# Side-chain swaps in a minibinder against a NIPSNAP family protein

The target was a NIPSNAP family protein from Actinomycetes, and its designed partner was a minibinder of 63 residues.

Target sequence: MTTQLRIYTARPGRLDAWVQAWRTLVVPLRRRFGFEISGSWVDAERQQHIWVVSHPGPQSFEAANADYWRSPERIAMGLDPHEYLLSEEIRTVEPVL

Starting binder: KKLSPESFKKFKKFIDRYFDDPEFKKKIDSLSDKEIEEYFLKNGIDDPGEYLLRLKYLRKGNI

The two are predicted to dock like this:
Amino acid sequence: MTTQLRIYTARPGRLDAWVQAWRTLVVPLRRRFGFEISGSWVDAERQQHIWVVSHPGPQSFEAANADYWRSPERIAMGLDPHEYLLSEEIRTVEPVL
Amino acid sequence: KKLSPESFKKFKKFIDRYFDDPEFKKKIDSLSDKEIEEYFLKNGIDDPGEYLLRLKYLRKGNI
Repeated sequence: MTTQLRIYTARPGRLDAWVQAWRTLVVPLRRRFGFEISGSWVDAERQQHIWVVSHPGPQSFEAANADYWRSPERIAMGLDPHEYLLSEEIRTVEPVL
Repeated sequence: KKLSPESFKKFKKFIDRYFDDPEFKKKIDSLSDKEIEEYFLKNGIDDPGEYLLRLKYLRKGNI
């Protein structure tokens, strides 16, 4: 099972709007493709949205991610991260608990 | 903003090929943004800037 830590830095004043759009659009669709979102946080000082996503299988994370991205729903989503985010950092991580 | 159903269908075929054909993916990944927009127009994908944006998200896999 692959787990990713994702750290998104918002443009000035855009963090709340980004989190609202992400909760409304990204989360339901990710879940429909079998992703588990184990946590999501904001760091208000750094203006960052932080979240952790895994795919328990039977597909690999990579295969499920490709299915998500090529889906008609994702293509039609109309969410432009560039309007909200300055940067995105993604790390593959291992659980210690 | 508003994506025509015809252009959306053609873009979906493009994306399926992009994922399914490694040689096509390599070719597309070698093109500049302007060259990709021209490719979209030649293939009947109107509003190529909007579809280029979607391709860029797809490549990053970040959202």

The site centred on a largely helical stretch of the target, where nonpolar A66, W69, P72, I75 and P81 lay among charged R70 and D80. The binder met it with helix 1, helix 4 and its C-terminal tip.

All structures and binding effects described here were computed and would need confirming by experiment. Each design was made from, and compared with, the template, meaning the best design up to that point. Swaps always refer to the binder.

## F11H/I15S

The F11H/I15S design was predicted to be less able to bind than the starting template. In helix 1, F11 had rested against the target's I75, and I15 against its R70. Histidine and serine made this face more polar, probably weakening the packing, but the binder could not be placed reliably and neither swap could be singled out.

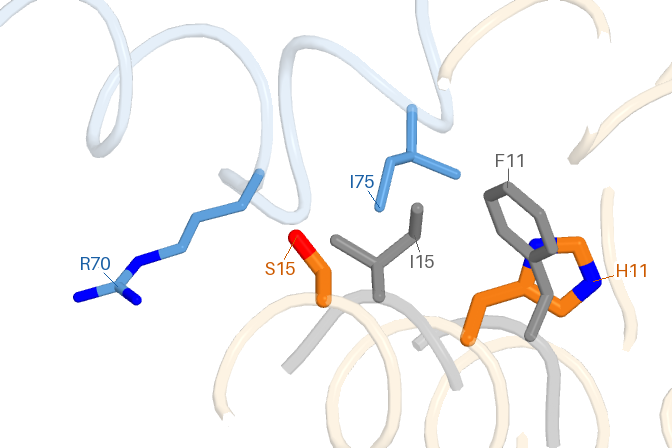
I15S and F11H near target R70 and I75, with old side chains in gray, new ones in orange and target residues in blue. In every panel, a dashed line is a polar contact in that particular model; the text counts only contacts that most of the models share.

## D20N/Y57V

Set against the template, D20N/Y57V was expected to bind more weakly. D20 had formed a salt bridge with target R70, while Y57 in helix 4 lay against target W69, D80 and P81 and hydrogen-bonded to D80. Asparagine removed the charge, and valine both ring and hydroxyl. Either loss could have mattered, and no dependable bound structure emerged.

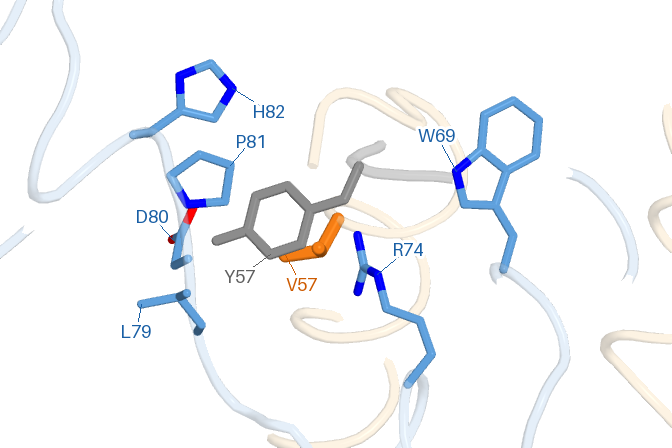
Y57V with target W69, R74, L79, D80, P81 and H82.

## F19D/R54Y

The computed effect of F19D/R54Y on binding was unfavorable. F19 had covered the target's A66 and R70, and R54 had touched target I75 and hydrogen-bonded to its backbone. Aspartate gave up a broad nonpolar surface, while tyrosine put a rigid ring in place of a flexible donor. The resulting contacts were uncertain.

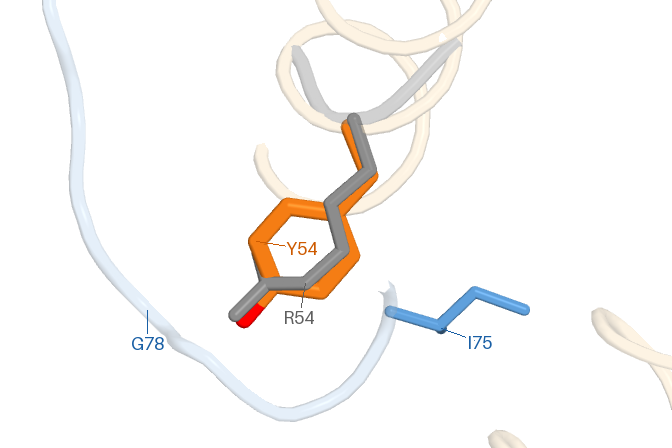
R54Y, laid onto the template's pose, beside target I75 and G78.

## F8W/F19Y

With F8W/F19Y, the modelled hold on the target was looser than the template's. F8 had nestled against target P72, I75 and A76, and F19 against target A66 and R70. Although both positions stayed aromatic, the binder had no clear placement. The larger indole or the added hydroxyl may have fitted poorly.

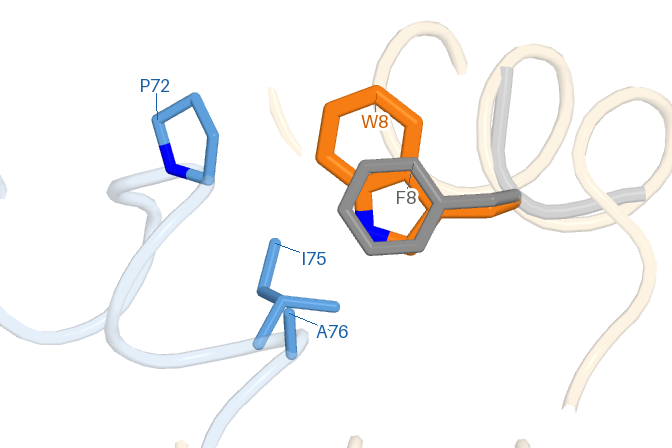
F8W beside target P72, I75 and A76.

## I15V/K60R

The I15V/K60R swaps were predicted to leave the binder better able to bind. Valine, smaller but still nonpolar, kept the contact with target R70 and also met I75. In helix 4, K60 had paired with target E88, whereas R60 lay against target H82 and hydrogen-bonded to it. Y57 meanwhile lost its hydrogen bond to target D80. Either swap could have supplied the gain, and both entered the template.

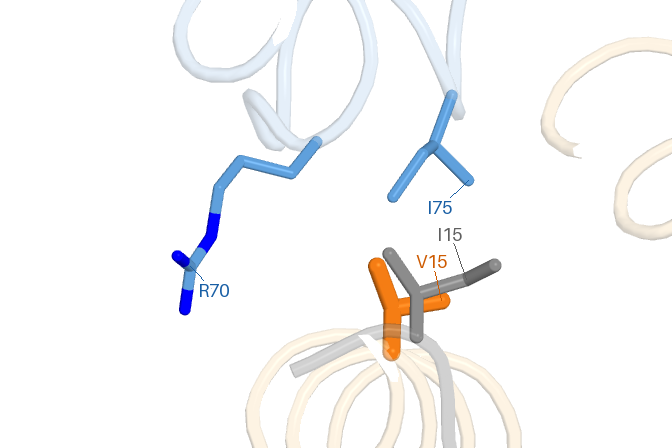
I15V beside target R70 and I75.

## Y57Q

Compared with the new template, Y57Q was computed to bind more weakly. The tyrosine had touched the target's W69 and D80, but glutamine reached only D80. Losing the aromatic contact with tryptophan plausibly carried a cost in this setting, and the template kept Y57.

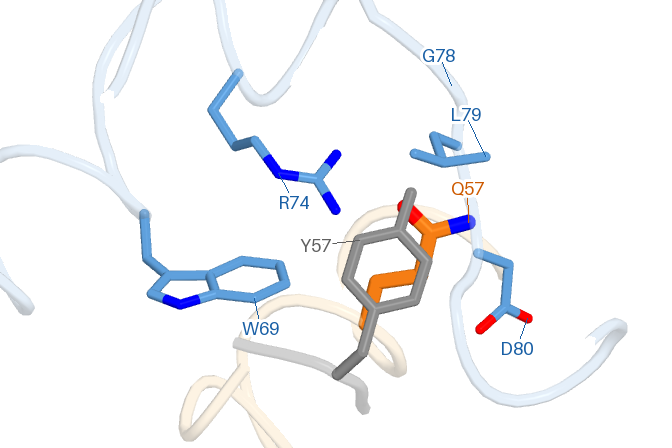
Y57Q with target W69, R74, G78, L79 and D80.

## I63Q

The predicted effect of I63Q on binding was favorable. The terminal isoleucine had leaned on target W69, P81 and E88, its backbone hydrogen-bonding to target R30. Glutamine made no lasting contact, but neighbouring N62 now met target A66 and hydrogen-bonded to its backbone. A terminal residue more at ease in water may have let the tail settle differently. Q63 was carried forward.

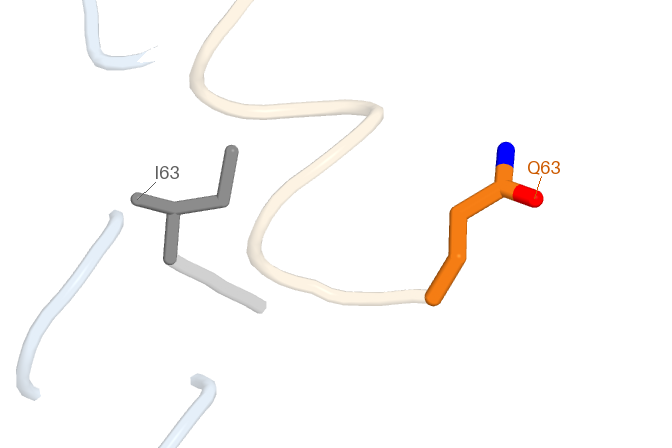
I63Q, with the old binder laid onto the new pose and no target residue near enough to draw.

## Y57Q

On the template carrying Q63, Y57Q gave a modelled hold that was neither appreciably firmer nor looser. Tyrosine had spanned target W69, G78, L79, D80 and P81, of which glutamine retained only D80, and N62 lost its hydrogen bond to target A66. The contacts did not explain why these losses were tolerated. The template was unchanged.

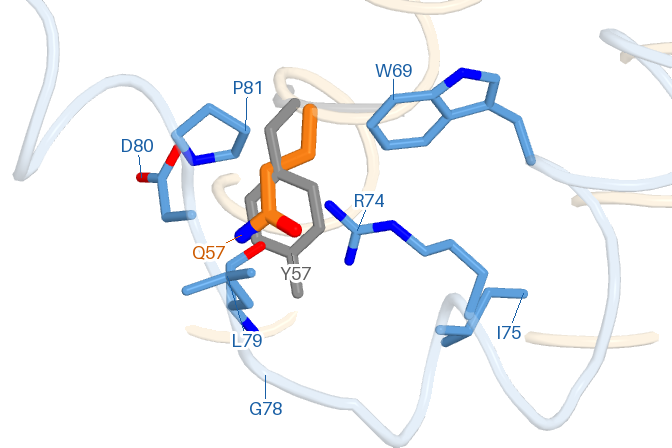
Y57Q with target W69, R74, I75, G78, L79, D80 and P81.

## D16L/R60L

The D16L/R60L design was expected to be far less able to bind. In the template, D16 formed a salt bridge with target R70, and R60 formed one with target D80 while resting on H82. Leucine could sustain neither pairing. Lost charge complementarity was a likely cause, though no trustworthy complex was obtained and the swaps were not tested separately.

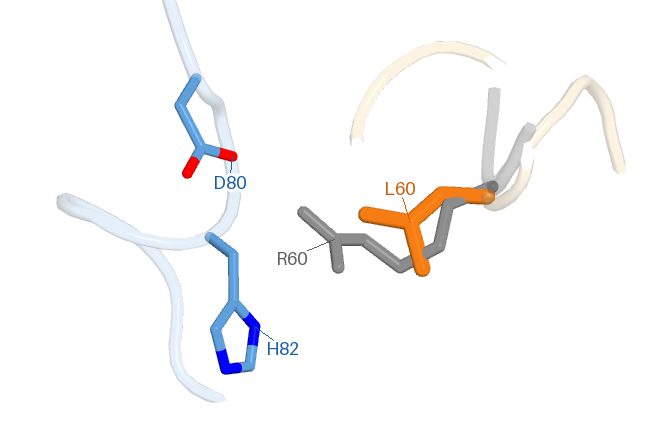
R60L, laid onto the template's pose, beside target D80 and H82.

## F11I/Y57V

Against the template, F11I/Y57V was predicted to bind much more weakly. I11 still touched target I75, but V57 kept only target W69 and P81, losing G78, L79 and D80. The binder's G61 lost its backbone hydrogen bond to target W69, and N62 parted from target A66. New contacts from K12 to target R70 and I75, and from F19 to target W69, apparently failed to offset this loosening of helix 4.

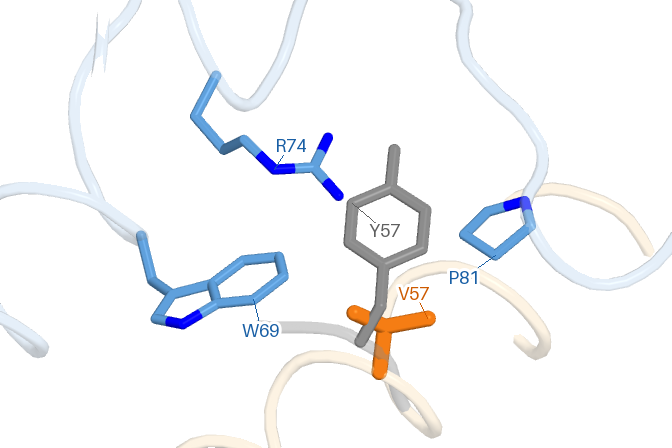
Y57V near target W69, R74 and P81, with the old binder laid onto the new pose.

## D16E/L58F

The computed effect of D16E/L58F was strongly unfavorable for binding. D16 had paired with target R70, and L58 had sat against target W69 and I75. The swaps preserved charge and nonpolar character respectively, yet left the binding arrangement unresolved. Extra length at position 16 or extra bulk at 58 may have spoiled a close fit.

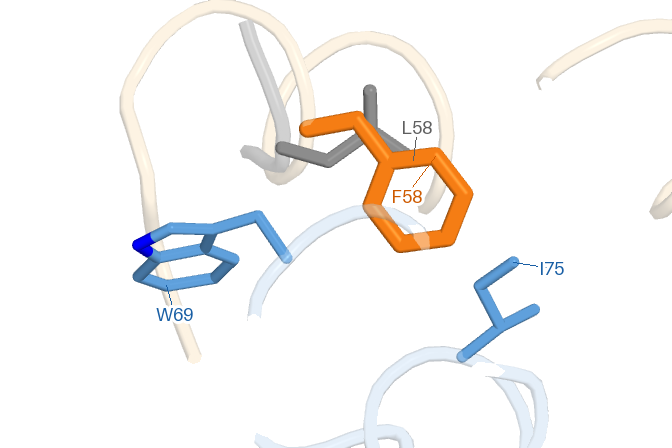
L58F, laid onto the template's pose, beside target W69 and I75.

## K12Q

With K12Q, the predicted hold was far looser than the template's. K12 had lain against target P72, close to the like charge of target R70. Removing that repulsion might have seemed helpful, but the glutamine design could not be positioned with confidence. Lysine's long aliphatic stem perhaps suited the proline, although the contacts did not account for so large an effect.

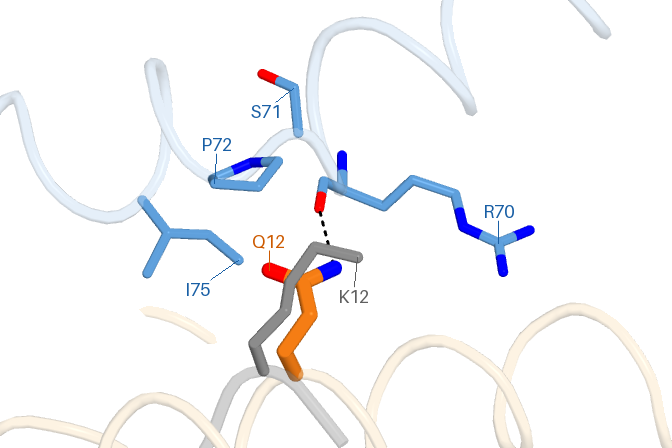
K12Q with target R70, S71, P72 and I75.

## R54I

The R54I swap was predicted to leave the binder better able to bind. Arginine had hydrogen-bonded to the backbone of target I75, whereas isoleucine only grazed that residue. The contacts alone did not explain the gain, though a compact nonpolar group may have avoided the cost of confining a flexible, charged one. I54 joined the template.

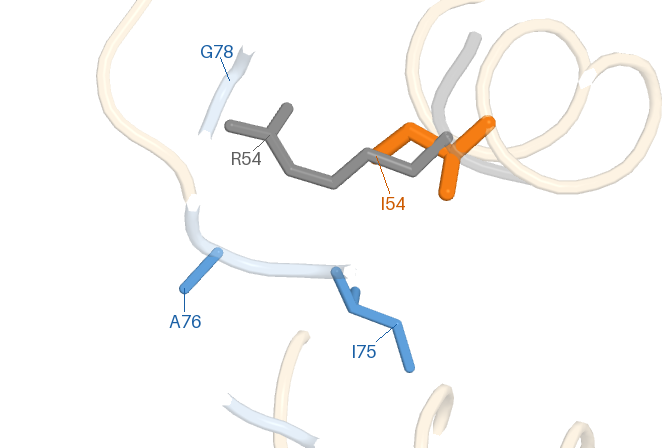
R54I beside target I75, A76 and G78.

## V15E

Relative to that template, V15E was expected to bind far more weakly. Valine had fitted against the target's R70 and I75. Glutamate could in principle have paired with the arginine, but no convincing complex emerged. A charge was probably costly to bury here, consistent with the earlier design that put polar serine at this position.

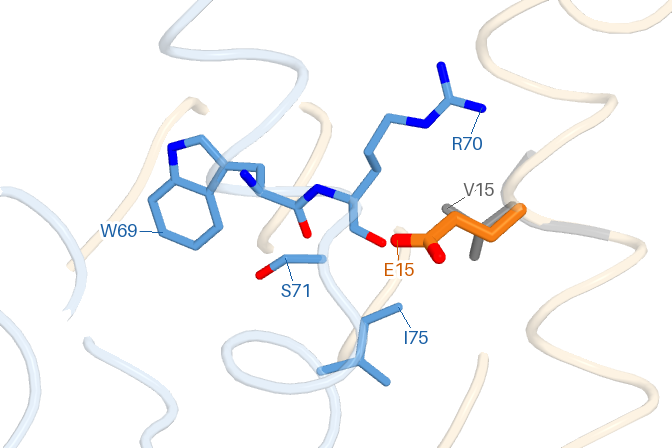
V15E, laid onto the template's pose, with target W69, R70, S71 and I75.

## Q63R

The modelled effect of Q63R on binding was strongly unfavorable. Q63 had no persistent partner on the target, yet with arginine at the tip the whole binder's placement became uncertain. The swap added length and positive charge, but the contacts offered no explanation for the result.

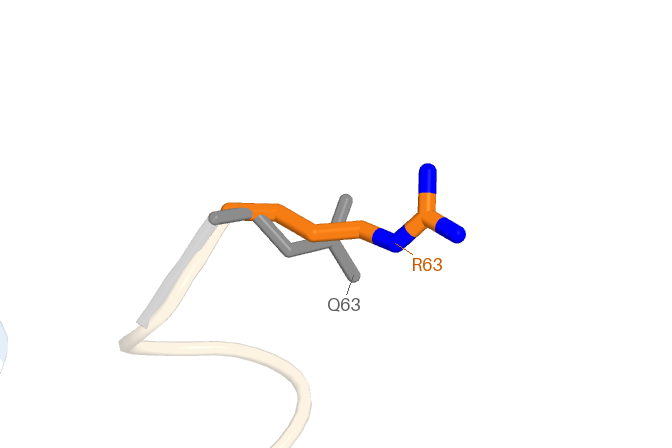
Q63R, with no target residue near enough to draw.

## Y57A/G61L

Judged against the template, Y57A/G61L had a much looser computed hold. Y57 had covered target W69, L79, D80 and P81, and the backbone of G61 had hydrogen-bonded to target N65 and W69. Alanine removed the ring, while leucine may have obstructed the close approach that glycine allowed. Neither effect was isolated, and the new contacts could not be established.

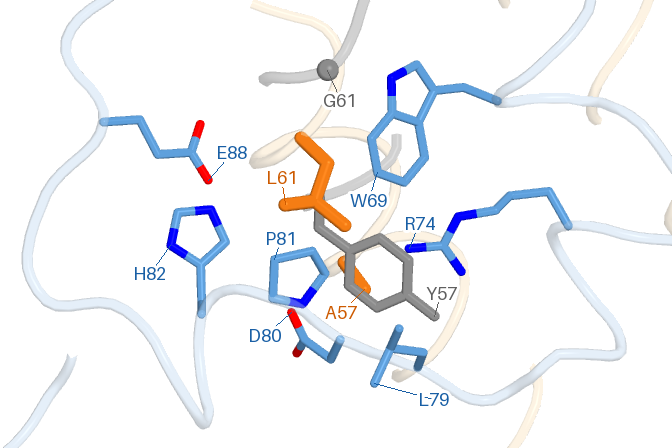
Y57A and G61L with target W69, R74, L79, D80, P81, H82 and E88.

## Y57Q/L58I

The Y57Q/L58I design was predicted to be better able to bind. Q57 kept target D80 but gave up W69, L79 and P81. I58 merely brushed target W69 and I75, where leucine had packed, while I54 now settled against I75. Since Y57Q alone had not helped earlier templates, L58I or a shared repacking with I54 may have been responsible, but no design separated these possibilities. Both swaps were kept.

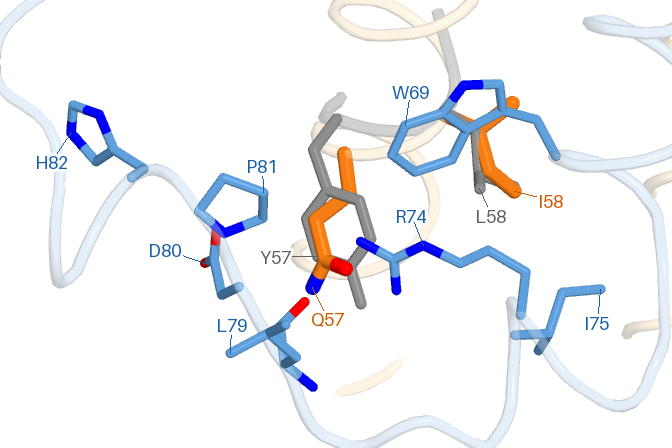
Y57Q and L58I with target W69, R74, I75, L79, D80, P81 and H82.

## F8R/F19Q

Set against the updated template, F8R/F19Q was computed to bind far more weakly. F8 had covered target P72, I75 and A76, and F19, further along helix 1, target A66 and R70. Flexible polar side chains probably could not replace the packing of these rings, though their separate costs were unknown and no reliable bound structure resulted.

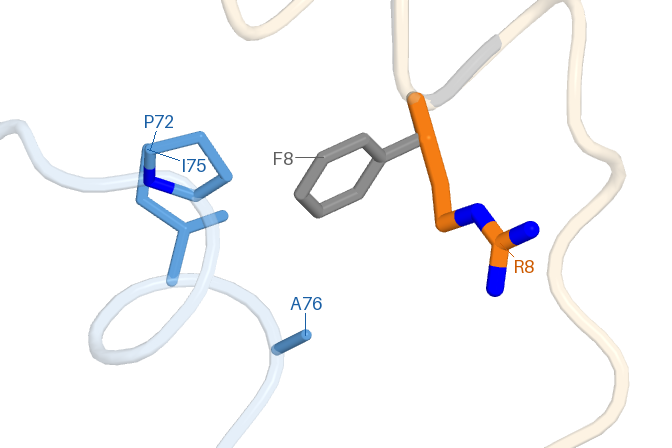
F8R, laid onto the template's pose, beside target P72, I75 and A76.

## The resulting binder and the target's preferences

The best design overall carried I15V/R54I/Y57Q/L58I/K60R/I63Q and was predicted to bind far better than the start, with a confidently modelled interface.

Final binder: KKLSPESFKKFKKFVDRYFDDPEFKKKIDSLSDKEIEEYFLKNGIDDPGEYLLILKQIRRGNQ

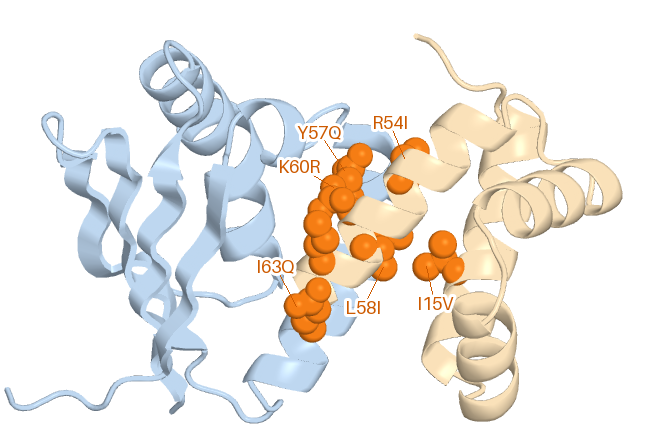
The whole final complex, with the target in pale blue, the binder in pale orange and side chains that differ from the start as orange spheres.

On binder helix 1, the predictions favored a nonpolar face, with phenylalanines at 8, 11 and 19 and a compact valine at 15 covering target A66, R70, P72, I75 and A76. Aspartates at 16 and 20 paired with target R70, and lysine was preferred to glutamine at 12, beside target P72.

On helix 4, they favored isoleucine at 54 against target I75, arginine at 60 against target D80 and H82, and glycine at 61, whose backbone bonded to target N65 and W69. N62 rested on target A66. Glutamine at 57 was favored only in the design that also had isoleucine at 54 and 58, and glutamine suited the free tip at 63.

The predictions argued most directly against glutamine at 12, glutamate at 15 and arginine at 63. Paired swaps also cautioned against making the helix 1 face more polar, removing its salt bridges or that of R60, shrinking 57 to valine or alanine, and enlarging 8, 16, 19, 58 or 61, although those designs left individual contributions unresolved.